Client: How does a binder grip a sheet where greasy side chains sit among charged ones? My target is large ribosomal subunit protein bL21, and I have a 72-residue helical minibinder.

Target: MMEYAVIEFKGCEYRVKENDVITVQKVDKKEGENVEIDTVLLVRKGDKTLVGTPYVEGARVIARVLGDRKTPKIIAFKFKRRKNYKRKKGHRQILTELKIEKIIS

Starting binder: SPAARRRREQDRLVRIIGAHFPKNRVFFVEIARIVFEEQGGDAAAAMREIKREIAGVPELVRPLDEVDRLVQ

This is the structural model for those sequences.
Amino acid sequence: MMEYAVIEFKGCEYRVKENDVITVQKVDKKEGENVEIDTVLLVRKGDKTLVGTPYVEGARVIARVLGDRKTPKIIAFKFKRRKNYKRKKGHRQILTELKIEKIIS
Amino acid sequence: SPAARRRREQDRLVRIIGAHFPKNRVFFVEIARIVFEEQGGDAAAAMREIKREIAGVPELVRPLDEVDRLVQ
């Protein structure tokens, strides 16, 4: 693919091209709905590069919601024989999978 | 091989740039890759050009100058 973009979404950056699937923080939209992302930091088209300051004006990424999923539970236990204490940091985040449909620039 | 050397040079540049710009890391890594290609696989030349392209952004120039010293 000769075209890709770097986008910012919910505090994270993603390098994306058409038909990529990315996993992002939960988006309150139903499966099949579109998400329009205008926080585009960079677009590369063949040998041409558009660099944002900080965002490329007029650029957008159109993505489609594929669905949500929960991350695996992360449990961090710290048991020390002398202290006999337990540390548990378990939580699951809901994430959304987006399919990149189109990069507009 | 020449291709393997080029790949090692690019990986070194990308690693250094990524480590120095933890915020917006993906953006700066992609800039580094693009400039590396434009400079014919010359990492030192790519670093100089990156500095020139962002010279008007003071908050970025100082860290990049330090990276340049490490590459050279």

Consultant: It has to cover exposed valines and leucines while accommodating the glutamates and arginines beside them. Every structure and binding verdict here is computed, and none is measured.

Client: The starting binder is the current lead. Its E30 hydrogen-bonds to target Y4, rests against Y4 and V6, and forms a salt bridge with R15. What does E30->V do?

Consultant: It is predicted to impair binding severely. No reliable bound arrangement emerges, perhaps because valine both lacks the charge and is too short to fill the space.

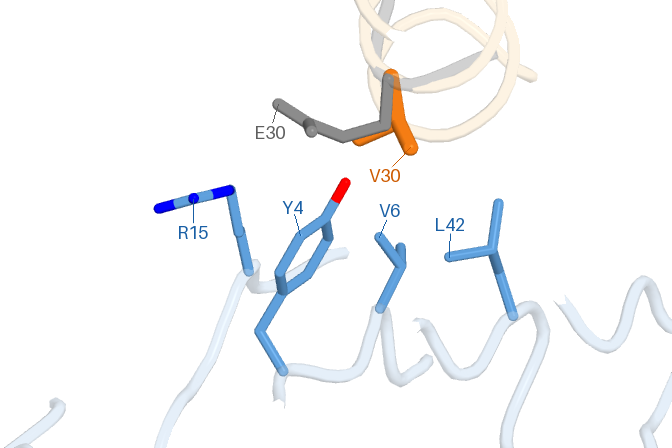
E30->V is overlaid on the earlier pose, with the old side chain gray, the new one orange and target Y4, V6, R15 and L42 blue. Each close-up shows one of several predicted models, with close polar atoms joined by dashes; some don't hold up in repeat predictions, and the text doesn't count them.

Client: Binder N24, in a loop, touches and hydrogen-bonds to target E13. How about N24->K?

Consultant: The swap is predicted to improve binding, and this candidate becomes the current lead. The lysine lies against target L41 instead, so its long hydrocarbon stem may extend the hydrophobic contact.

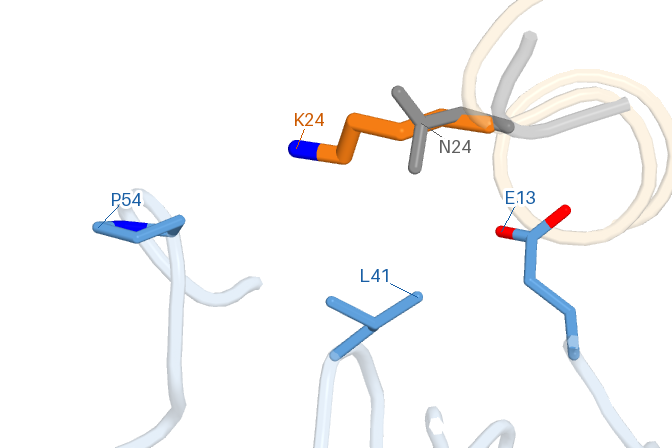
N24->K is shown with target E13, L41 and P54.

Client: Binder E53, in helix 3, has no steady target contact. And E53->Q?

Consultant: Predicted binding stays about level, so the swap is dropped. Glutamine only grazes target V51, and the charge here seems unimportant.

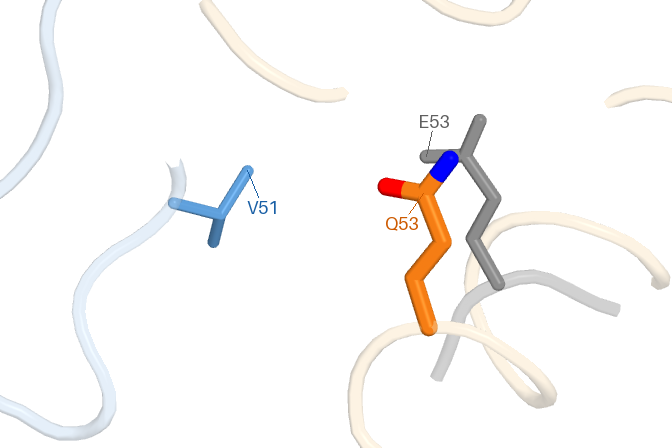
E53->Q appears beside target V51.

Client: What about K24->H, replacing the loop lysine that leans on target L41?

Consultant: That is predicted to impair binding, so lysine stays. Histidine touches and hydrogen-bonds to target E13, as asparagine does. Reaching L41, or carrying a positive charge, appears to be worth more than that bond.

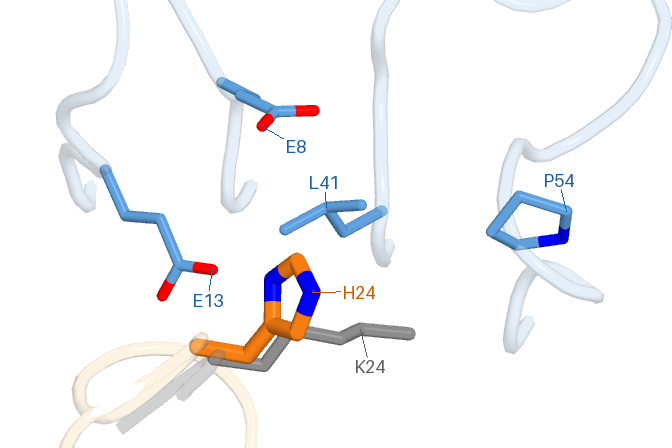
K24->H is shown with target E8, E13, L41 and P54.

Client: Binder F27, in helix 2, covers target L41, L42 and V51, while its backbone hydrogen-bonds to E13. What happens with F27->N?

Consultant: Modelled binding is greatly impaired, with no trustworthy complex. A small polar amide presumably cannot replace a broad ring over three hydrophobic side chains.

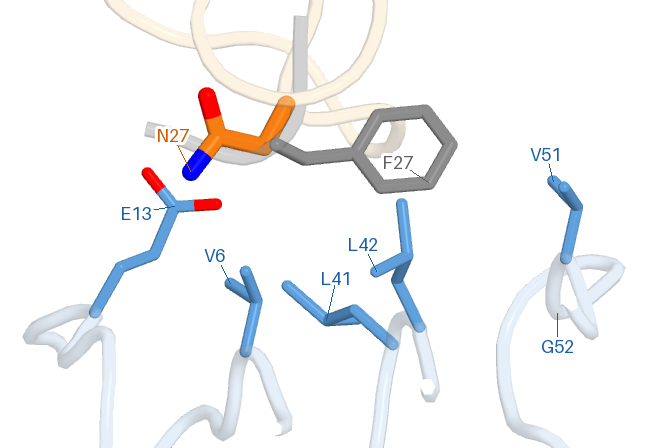
F27->N is overlaid on the earlier pose near target E13, L41, L42 and V51.

Client: E30->D puts another acid against target Y4, V6 and R15. How does it fare?

Consultant: It is predicted to impair binding sharply, leaving the binder without a dependable placement. Aspartate is one carbon shorter, which suggests that charge is little use without reach.

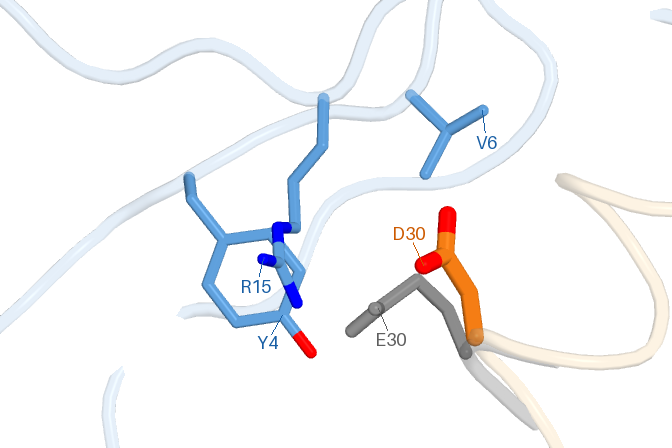
E30->D is overlaid on the earlier pose beside target Y4, V6 and R15.

Client: And E30->W, offering those same target residues a ring?

Consultant: Expect greatly impaired binding. No convincing complex forms, possibly because the rigid indole is too bulky for the space.

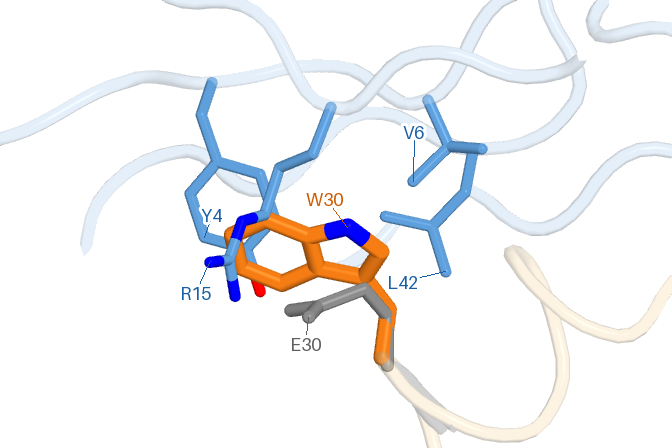
E30->W is laid onto the earlier pose with target Y4, V6, R15 and L42.

Client: Binder I31, in helix 2, sits against target L42 and V51. What does I31->Y give?

Consultant: Little change in predicted binding, so the current lead stands. Tyrosine keeps the V51 contact but not L42, and its ring may supply enough nonpolar surface to break even.

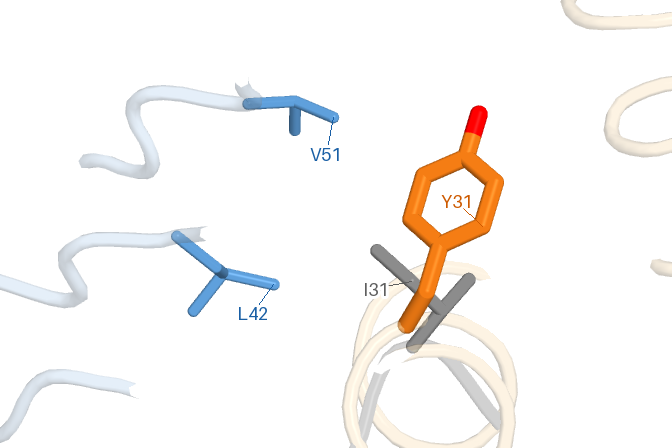
I31->Y is shown with target L42 and V51.

Client: With binder K24 in place, what if E30->V replaces the glutamate contacting target Y4, V6 and R15?

Consultant: Here too it is predicted to impair binding severely, with no reliable docking. The loop lysine apparently cannot compensate.

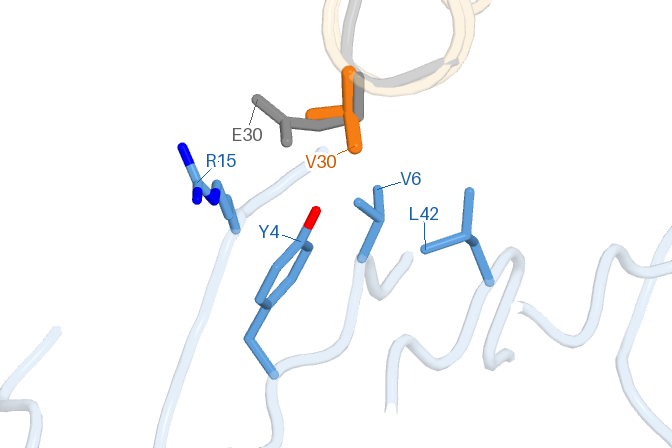
E30->V appears with target Y4, V6, R15 and L42.

Client: Further along helix 2, binder I34 presses on target L42 and R44. How about I34->Y?

Consultant: Predicted binding is badly impaired, and the binder's placement becomes uncertain. A compact aliphatic group may nestle against the leucine and the arginine's stem where a long ring cannot.

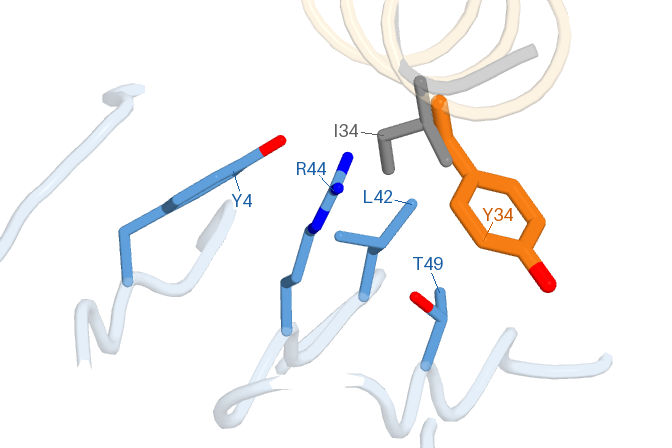
I34->Y is shown with target Y4, L42, R44 and T49.

Client: Binder V26, early in helix 2, touches target V6 and E13, with a backbone hydrogen bond to E13. What about V26->K?

Consultant: This candidate is predicted to impair binding heavily and yields no credible complex. Despite the nearby acid, lysine probably fits poorly where the backbone approaches the target so closely.

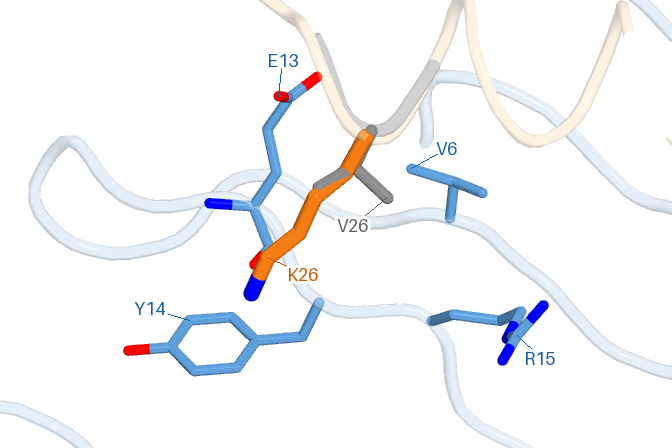
V26->K is overlaid on the earlier pose near target V6, E13, Y14 and R15.

Client: What of E30->R, at the glutamate that touches target Y4 and V6 and pairs with R15?

Consultant: The prediction is strongly impaired binding, without a settled arrangement. A larger, positive side chain would plausibly crowd the site and repel target R15.

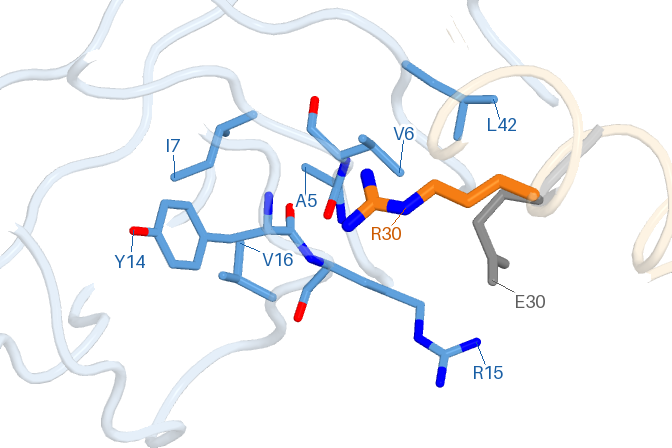
E30->R is laid onto the earlier pose near target V6, Y14, R15 and L42.

Client: Binder I54, in helix 3, makes no lasting target contact. Does I54->L matter?

Consultant: It is predicted to improve binding and joins K24 in the current lead. Leucine makes no lasting contact either, so the contacts don't explain the gain.

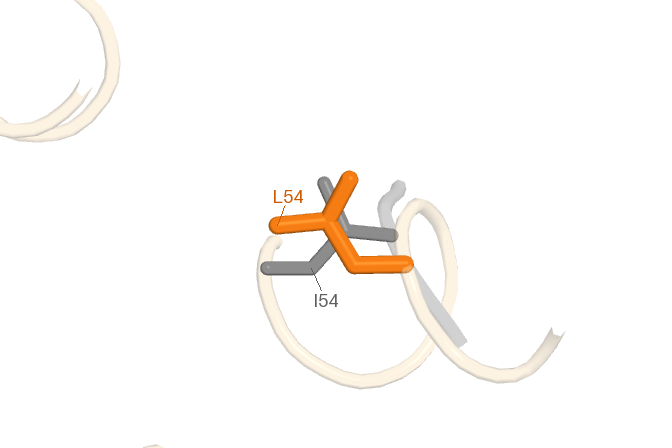
I54->L is shown with no target residue close enough to draw.

Client: How does I31->T fare, at the isoleucine touching target L42 and V51?

Consultant: Computed binding is severely impaired, with no dependable complex. Threonine is branched like isoleucine but smaller and polar, so it likely covers this greasy patch poorly.

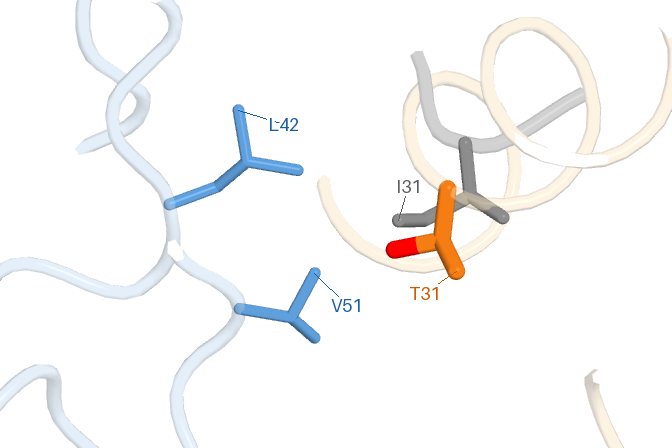
I31->T appears beside target L42 and V51.

Client: And V26->A, where valine meets target V6 and E13?

Consultant: It is predicted to impair binding greatly, and no clear docking remains. Since lysine fails too, the position seems to need a snug, medium-sized nonpolar group.

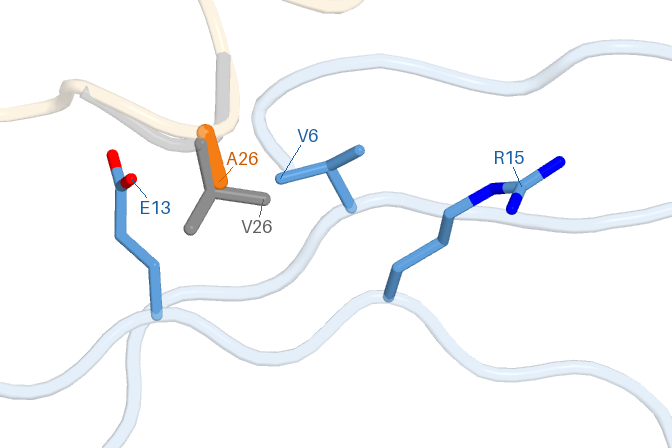
V26->A is shown with target V6, E13 and R15.

Client: What about I31->L, again at the contact with target L42 and V51?

Consultant: That is predicted to improve binding greatly, and it enters the current lead. Leucine rests on target V51, while binder E53 gains a contact with target V51 and binder V57 with target T53. Moving the side chain's branch point may let more of the binder settle onto the target.

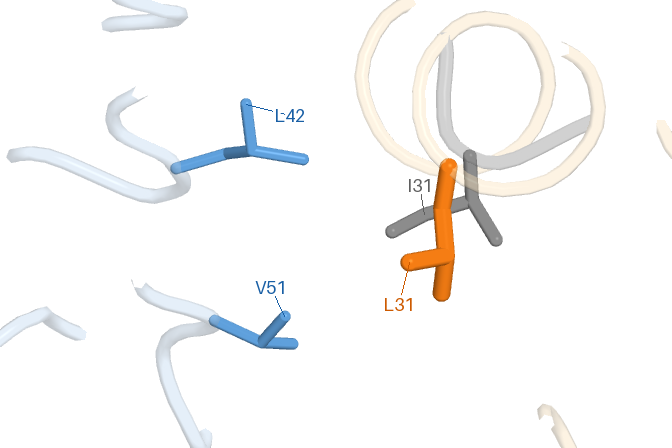
I31->L is shown with target L42 and V51.

Client: Binder L60, in helix 4, has no consistent target contact. What does L60->Y do?

Consultant: Predicted binding improves, so the current lead takes this swap too. Tyrosine just brushes target P54. A ring against proline can be favorable, though so faint a contact is an uncertain explanation.

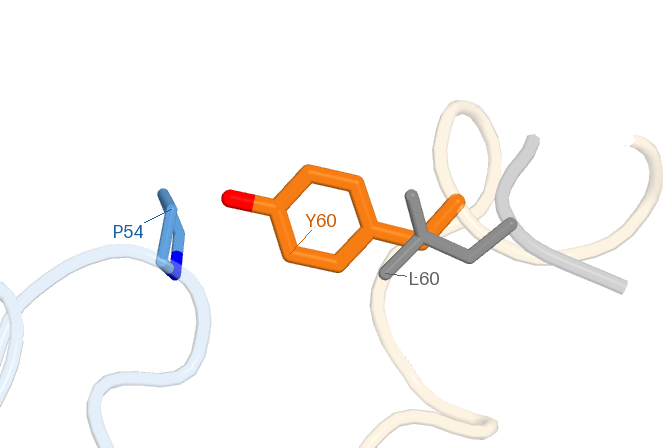
L60->Y appears beside target P54.

Client: Binder E53 now lies against target V51. How about E53->D?

Consultant: Binding is predicted to hold about steady, and glutamate stays. Aspartate only skims target T53, suggesting that this position's contact with V51 contributes little.

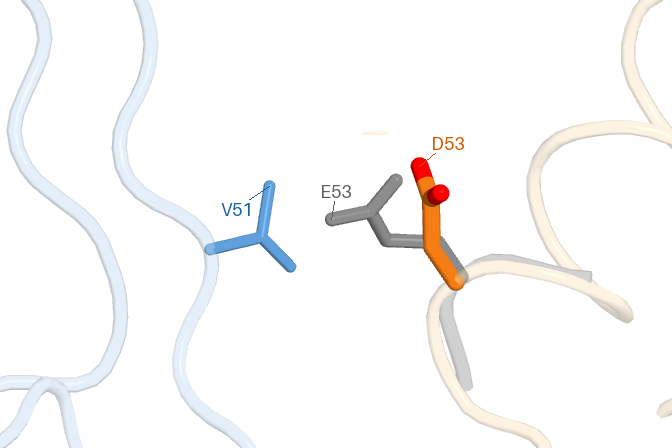
E53->D is shown with target V51.

Client: And E30->I, where glutamate still touches target Y4 and V6, hydrogen-bonds to Y4 and pairs with R15?

Consultant: Predicted binding is essentially unchanged, so the current lead keeps glutamate. Isoleucine contacts target Y4, R15 and L42, while binder I34 loses its contact with L42. Nonpolar packing may offset the lost polar bonds. However, this candidate carries three swaps absent from the other position 30 variants, so the tolerance could also come from its background.

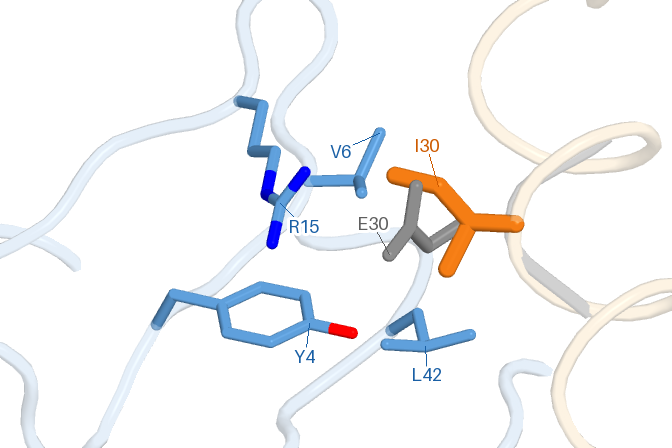
E30->I appears with target Y4, V6, R15 and L42.

Client: Which design comes out best overall?

Consultant: The one carrying N24->K/I31->L/I54->L/L60->Y, which together are predicted to improve binding greatly over the start. Its interface is modelled with confidence.

Final binder: SPAARRRREQDRLVRIIGAHFPKKRVFFVELARIVFEEQGGDAAAAMREIKRELAGVPEYVRPLDEVDRLVQ

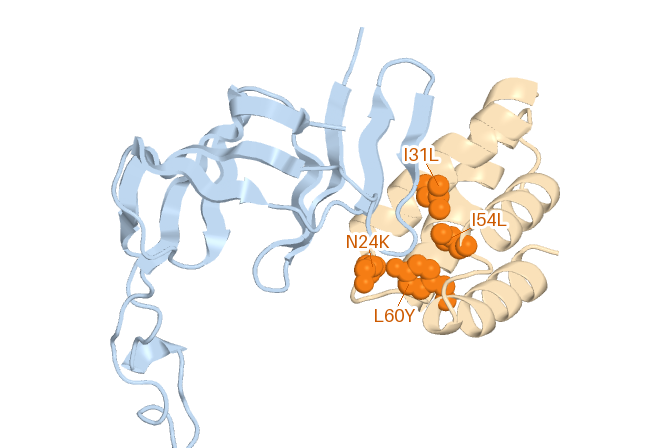
The whole final complex shows the target in pale blue and the binder in pale orange, with side chains that differ from the start as orange spheres.

Client: So what does this target want from a binder?

Consultant: The predictions favor a helix laid on the target's strands, with the backbone of binder residues 25 to 27 hydrogen-bonding to target E13. The binder's hydrophobic face carries the interface: a valine at 26 on target V6, a phenylalanine at 27 across L41, L42 and V51, a leucine at 31, which meets both L42 and V51 in the final model, and an isoleucine at 34 against L42 and R44.

At binder position 30 they favor a glutamate reaching target Y4 and R15, though isoleucine does about as well in the final background. Around the edge, they prefer lysine at binder position 24 and tyrosine at 60, plus leucine at 54 away from the contact surface, while position 53 tolerates conservative swaps. Binder E38 ends up pairing with target R44 in place of binder E37, but no swap tests that bridge.

They argue against small polar groups at binder positions 27 and 31, alanine or lysine at 26, tyrosine at 34, and short, very bulky or positive side chains at 30.